Designing an antibody against bacterial ribosomal protein bL33

The starting design is an antibody Fv whose heavy and light chains both meet bL33, a protein of the large ribosomal subunit. The structures are computed, so every binding effect here is a prediction, not a measurement.

Target: MARPSRKKRAFFALYCTECMEQFGKRVENYKIMLNPTNTNVKEFTARKFCPRLNKHTIHKAKQISRSQNK

Starting design: VH: QVQLPESGPRLVKPSETLSLTCSVSGESIDNDRYLWTWIRQHPGKGLEWIGNILYDGRTSYSPSLKTRLTISIDTSKNQFYLRLNSATAADTAVYYCARWGEDDSDDSDESSFVVVWGQGTTVTVSS VL: DIVMTQSPLSLPVTPGEPASISCRSSQSLLDSAGENYLDWYLQKPGQSPQLLIYLASNRASGVPDRFSGSGSGTYFTLKISRVEAEDVGVYYCMQSRQLPRTFGQGTKVEIK

Computed backbone of the complex, before any changes:
């Protein structure tokens, strides 16, 4: 019986939701690895420090394209 | 081509609720790239930001209007809404909806900020 | 609230000549990443506003290169190198550095 292909972790940007509300810009403060098989990326949130606002805010994840990983 | 026509009653009596709809066409509102925004322009005055809503329902409101203001979104209808309770003559204005955000697809290196405005609708608050 | 003050409020122009509009903010619009959250809009007669310049100096898509923005912190300038008849209308600066977003009072540009 062949094993299913296991998805590898991919890089995701964490963007500050308050910066989006304030500036209309997804300010990407962090880069993390998530396994999409184990994590519903669209519902992922984390409270992390936002340097632009100088406070902790809720961050959401978006997938990073290969060109943006430079 | 994205369009954002505003609709709703053009005459509102004092103390009643001002209600407007922004109907988005040309793209899905169910995305995280944009702020869905209400702005108004008073007669003989400049522009005033009212508030904005994200696709997931999170809102930011002008402090001067916050106690009377509700902005909501219905992604299944591709619409977002303005409700302003207890209307007064000071609420007479042209009301615009707008889309604010960067015009970068997830894979694009082009990054330009884009604002798309509705055509505006005049609301008069009068007896 | 950040107060935005434009000068002049009325600007009669002759086509082909340069024009300049200034905008002052009551607080700095510069963030720790070096960006200035200042936009310029034009509202042509009978139309909705349209974006000209974002983040102080970047032209929006489709905006002619005769429009340029400059400045930092609390003082910003919009320049039109050679005014055309289609450039008439009311110009607004707007800050998005902090909520609530606030606009200047507008500069009415009209042909002499």
């Amino acid at each position: 019986m062949a094993r299913p292909s296991r998805k590898k972790r991919a890089f995701f940007a964490l963007y500050c939701t308050e910066c989006m509300e304030q500036f209309g810009k997804r300010v990407e403060n962090y880069k993390i690895m998530l396994n999409p098989t184990n994590t519903n990326v669209k519902e992922f949130t984390a409270r992390k420090f936002c340097p632009r606002l100088n406070k902790h805010t809720i961050h959401k994840a978006k997938q990073i394209s290969r060109s943006q990983n430079k | 081509q994205v369009q954002l026509p505003e609709s709703g009653p053009r005459l509102v009596k004092p103390s009643e609720t001002l209600s407007l709809t922004c109907s988005v066409s040309g793209e899905s509102i169910d995305n995280d790239r944009y702020l869905w925004t209400w702005i108004r322009q008073h007669p003989g005055k400049g522009l005033e930001w009212i508030g904005n809503i994200l696709y997931d329902g999170r809102t930011s409101y002008s402090p001067s209007l916050k106690t009377r203001l509700t902005i909501s979104i219905d992604t299944s209808k591709n619409q977002f809404y303005l409700r302003l309770n207890s209307a007064t003559a000071a609420d007479t204005a042209v009301y615009y909806c707008a889309r604010w955000g960067e015009d970068d697809s997830d894979d694009s290196d082009e990054s330009s900020f884009v604002v798309v405005w509705g055509q505006g609708t005049t609301v008069t608050v009068s007896s | 609230d950040i107060v935005m003050t434009q000068s002049p409020l009325s600007l009669p122009v002759t086509p082909g000549e340069p024009a300049s509009i200034s905008c002052r903010s009551s607080q700095s619009l510069l963030d720790s990443a070096g960006e200035n959250y200042l936009d310029w809009y034009l509202q042509k007669p009978g139309q909705s506003p349209q974006l000209l310049i974002y983040l102080a100096s970047n032209r929006a898509s489709g905006v002619p290169d005769r429009f340029s923005g400059s400045g930092s912190g609390t003082y910003f300038t919009l320049k039109i190198s050679r005014v055309e008849a289609e450039d008439v209308g009311v110009y607004y600066c707007m800050q998005s550095r902090q909520l609530p977003r606030t606009f200047g009072q507008g500069t009415k540009v009209e042909i002499k």

Binder residues are marked H: or L: and numbered sequentially along each chain; target residues have no prefix. The heavy chain packs against helical M20 and E21 and forms salt bridges with E21, R26 and K60. The light chain meets Q22, F23, K25 and R52. Each round is compared with the baseline, the best design so far.

1. How does H:R33→Q + H:S112→I affect recognition? H:R33 grazes M20 and R26, while H:S112 has no steady contact. Predicted recognition is essentially the same, so the baseline stays. The glutamine packs on R26, and the isoleucine finds no lasting partner.

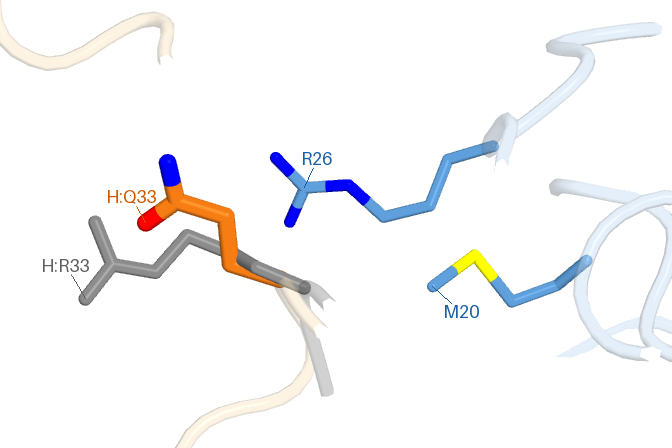
H:R33→Q near M20 and R26, with the old side chain gray, the new one orange and target residues blue. The close-ups each come from a single predicted structure, whose polar contacts are dashed; the discussion ignores those that don't recur across predictions.

2. Could H:L54→Y weaken the interaction? This CDR-H2 leucine packs on M20 and E21. Predicted binding stays similar, and the change is not kept. Tyrosine covers the same residues. New packing on K25 and R26 elsewhere may offset lost polar links to R26 and K60.

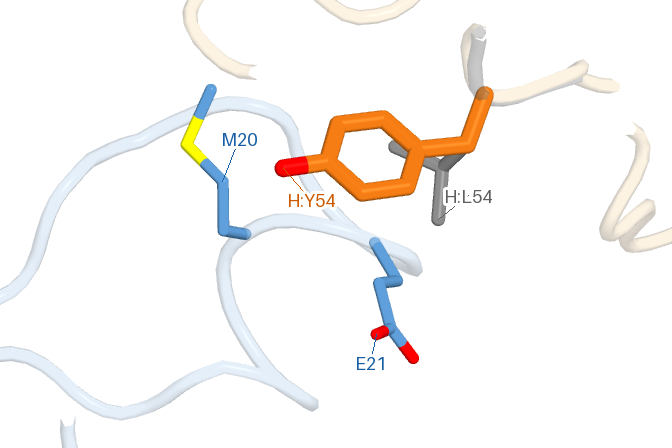
H:L54→Y beside M20 and E21, with the old binder overlaid on the new pose.

3. Is H:Y55→F + H:F113→Y expected to keep, gain or lose binding? H:Y55 hydrogen-bonds to K60, and H:F113 brushes F23 and G24. The pair is likely to lose binding and is dropped. Without a hydroxyl, H:F55 cannot make that bond, a plausible cause, though H:Y113, still only brushing the target, may contribute.

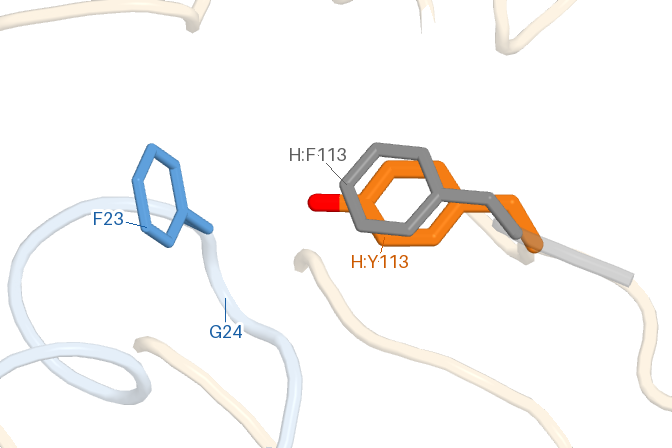
H:F113→Y near F23 and G24.

4. With H:Y55→E + L:Y37→V, does the binder hold on differently? The heavy-chain tyrosine bonds to K60; the light-chain one packs on F23 and hydrogen-bonds to R52. The predicted hold is far weaker, and the pair is discarded. No reliable pose emerges. Shortening two contact residues at once may remove too much support.

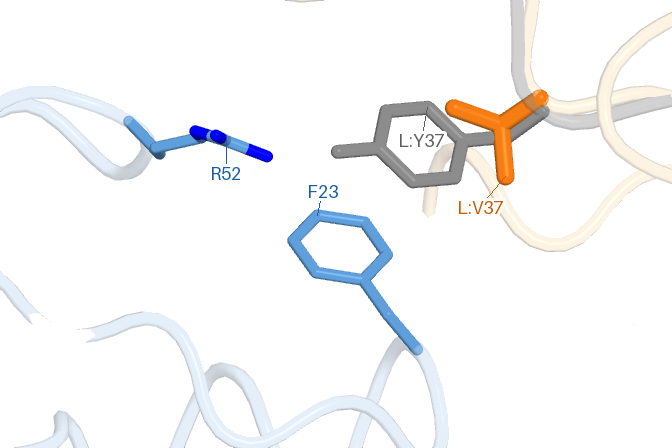
L:Y37→V with F23 and R52, overlaid on the earlier pose.

5. What does H:D32→T + L:Y37→G do to recognition? H:D32 hydrogen-bonds to Y15 and pairs with R26, while L:Y37 meets F23 and R52. Predicted recognition suffers badly, so the baseline stands. The pose is uncertain, but threonine lacks the charge for a salt bridge and glycine has no side chain to cover F23.

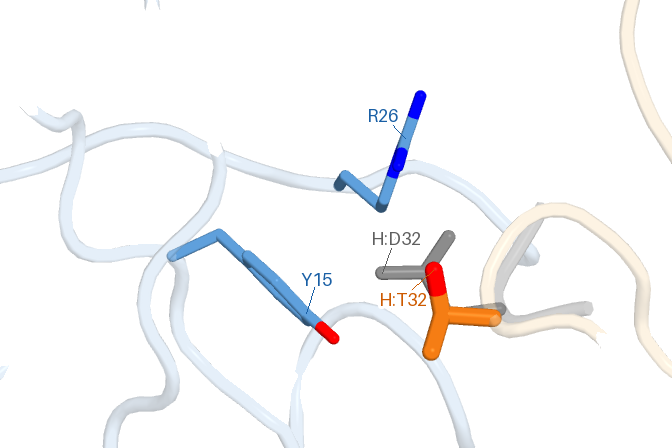
H:D32→T with Y15 and R26, overlaid on the earlier pose.

6. Might H:L35→F + H:N52→A weaken binding? H:L35 rests on M20, E21 and G24, and H:N52 hardly reaches E21. Yes, predicted binding falls sharply, and neither is kept. The model finds no convincing placement. A rigid ring may crowd the leucine's site, or the asparagine may help shape its loop.

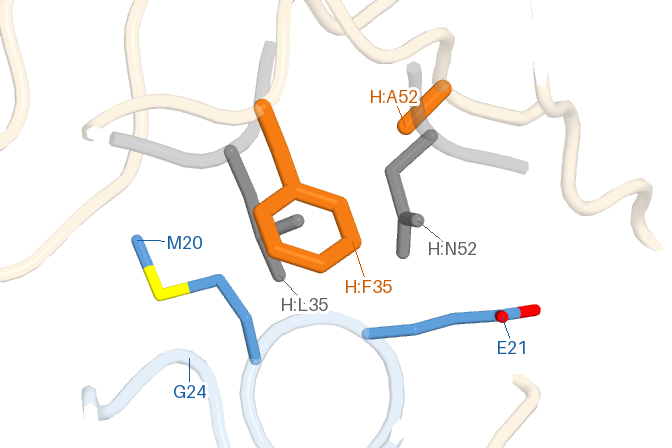
H:L35→F + H:N52→A near M20, E21 and G24.

7. Should H:T59→W + H:G101→D keep, gain or lose binding? The old residues only skim E21 and G24, respectively. A large loss is predicted, and the pair is set aside. There is no dependable pose to explain it, though adding bulk and replacing a flexible glycine could distort the loops.

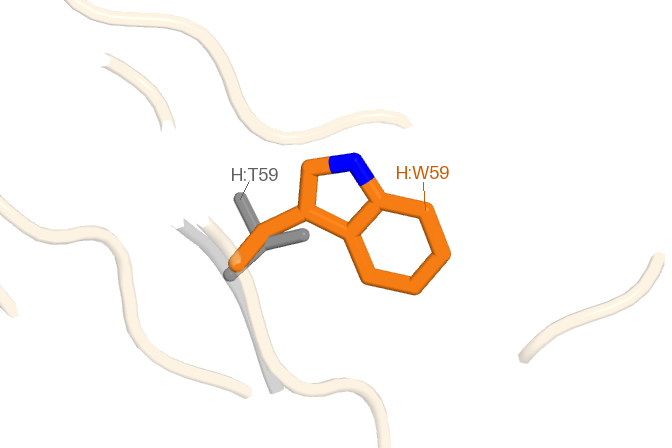
H:T59→W overlaid on the earlier pose, with no target residue near enough to draw.

8. Does swapping in H:F113→R alter the hold? This CDR-H3 phenylalanine lies at the edge of F23 and G24. Yes, the binder is predicted to hold on better, and this becomes the baseline. The arginine only grazes F23, and H:R58 stops packing on T17, so the contacts leave the gain unexplained.

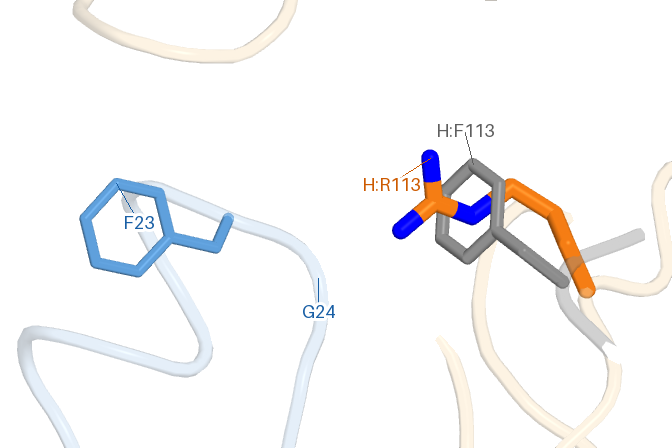
H:F113→R near F23 and G24.

9. How does recognition respond to H:S108→A + L:Y37→L? The serine has no regular partner; the tyrosine engages F23 and R52. Modelled recognition looks much the same, and the baseline is retained. Alanine makes no steady contact, while leucine loses the R52 bond but still packs on F23. With rounds 4 and 5, this suggests that hydrophobic reach matters more here than the hydroxyl.

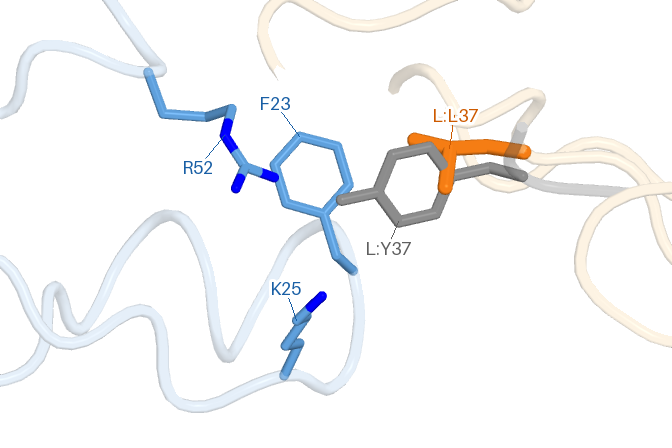
L:Y37→L among F23, K25 and R52.

10. Could H:D32→M + H:S60→Y loosen the interaction? H:D32 contacts Y15 and R26, while H:S60, initially bonded to E21, now barely reaches it. Yes, a much weaker interaction is predicted, and both are dropped. No trustworthy pose results. The salt bridge to R26 is again impossible, and tyrosine may be too large beside E21.

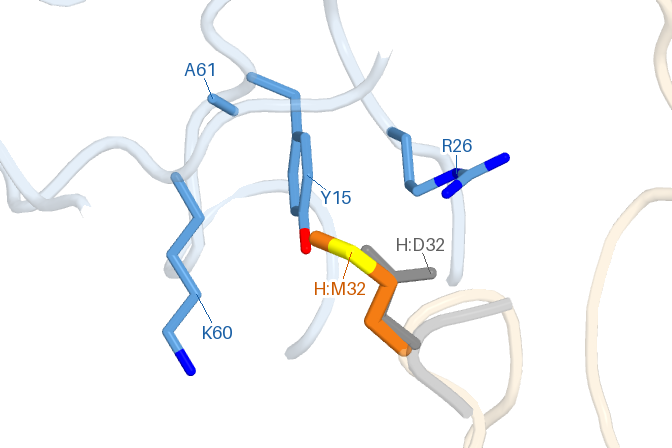
H:D32→M with Y15, R26, K60 and A61, overlaid on the earlier pose.

11. Will H:L35→Y + H:T59→M keep, gain or lose binding? The leucine now packs on M20 and G24, and the threonine skims E21. Predicted binding drops steeply, so the baseline holds. The pose is unresolved. As in round 6, a ring at H:35 may not fit, but H:59 also grows, as in round 7, and either could be responsible.

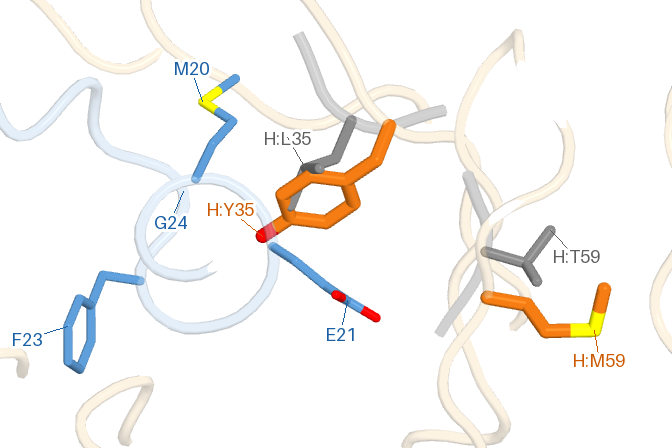
H:L35→Y + H:T59→M near M20, E21, F23 and G24.

12. If we introduce H:S60→N + H:S112→I, does the grip differ? H:S60 scarcely touches E21, and H:S112 has no stable contact. Yes, the predicted grip improves, and both carry forward. Asparagine packs on E21 and hydrogen-bonds to it, while H:R113 gains a bond to the G24 backbone. The longer polar side chain may explain this, though the isoleucine, still without a partner, could act indirectly.

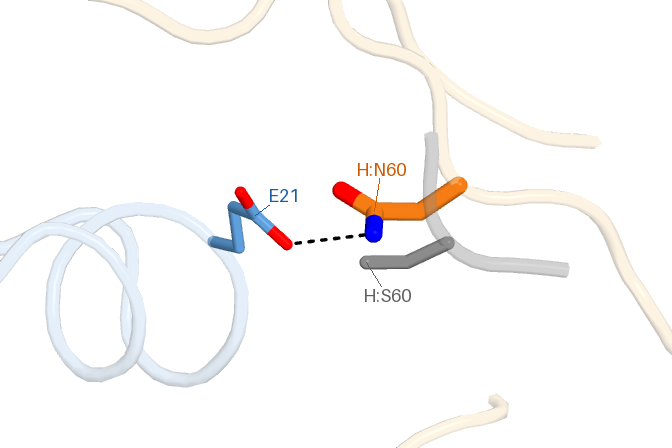
H:S60→N beside E21.

13. What is the effect of H:R33→Q alone? The arginine now packs on R26. Predicted recognition is about level, and the change is not adopted. Glutamine packs there too, and new links to K25 and R26 elsewhere bring no clear benefit. The positive charge seems dispensable.

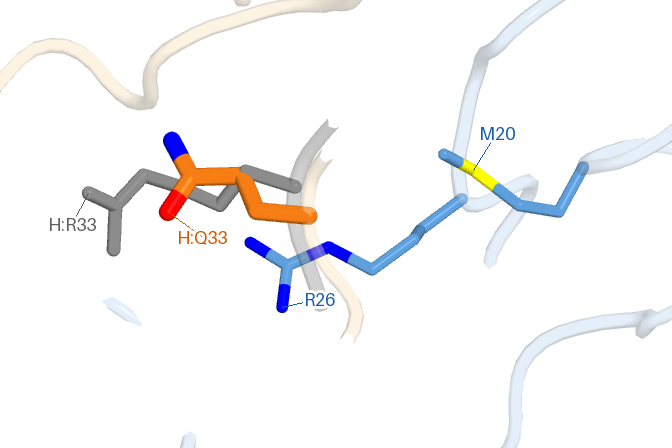
H:R33→Q near M20 and R26.

14. Could H:L54→Y + H:D104→S weaken binding? H:L54 now packs on E21, and H:D104 grazes R26 and K62. No, it should strengthen binding, and the pair enters the baseline. Tyrosine packs on M20 and hydrogen-bonds to Y15 as H:D32 lets go of Y15; the serine has no steady contact. Tyrosine alone made little difference in round 2, so the gain may depend on the serine or the intervening changes.

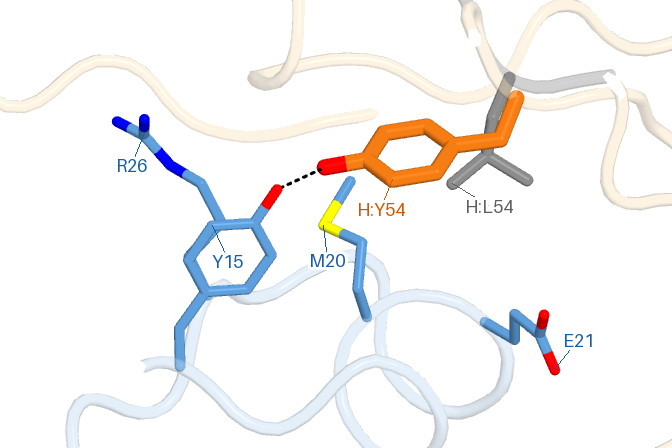
H:L54→Y among Y15, M20, E21 and R26.

15. Is H:R113→G likely to keep, gain or lose binding? The arginine now hydrogen-bonds to the backbone of F23 and G24. A loss is predicted, so arginine stays. Glycine makes no lasting contact, and H:E102 loses its salt bridge to K25. A long hydrogen-bond donor probably helps secure this stretch.

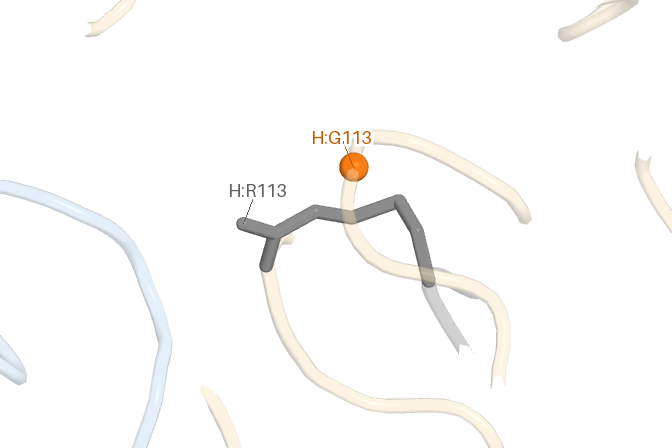
H:R113→G, with the old binder overlaid on the new pose and no target residue near enough to draw.

The best design comes from round 14 and carries H:L54→Y + H:S60→N + H:D104→S + H:S112→I + H:F113→R. It has a confident modelled interface and is predicted to bind far better than the start.

Final design: VH: QVQLPESGPRLVKPSETLSLTCSVSGESIDNDRYLWTWIRQHPGKGLEWIGNIYYDGRTNYSPSLKTRLTISIDTSKNQFYLRLNSATAADTAVYYCARWGEDSSDDSDESIRVVVWGQGTTVTVSS VL: DIVMTQSPLSLPVTPGEPASISCRSSQSLLDSAGENYLDWYLQKPGQSPQLLIYLASNRASGVPDRFSGSGSGTYFTLKISRVEAEDVGVYYCMQSRQLPRTFGQGTKVEIK

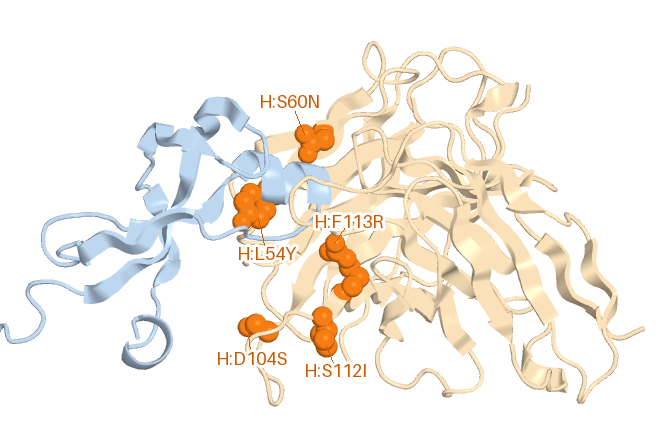
The final complex, with the target pale blue, the binder pale orange and changed side chains as orange spheres.

What does this target want? The predictions favor hydrophobic packing and hydrogen bonds along M20 to G24: leucine at H:35, tyrosine at H:54 reaching Y15, asparagine at H:60 for E21, and tyrosine or leucine at L:37 against F23. H:R113 and L:R101 bond to the target's backbone, and H:W100 packs on F23 and G24. Around them, acidic H:D30, H:D32, H:D56, H:E102 and L:D31 pair with K42, R26, K60, K25 and R52, respectively, and H:Y55 packs on K60.

The predictions argue against glycine at H:113. More tentatively, since these come from paired changes, they disfavor rings at H:35 or H:60, bulk at H:59, small residues at L:37, losing the charge at H:32, and replacing H:Y55 or H:G101.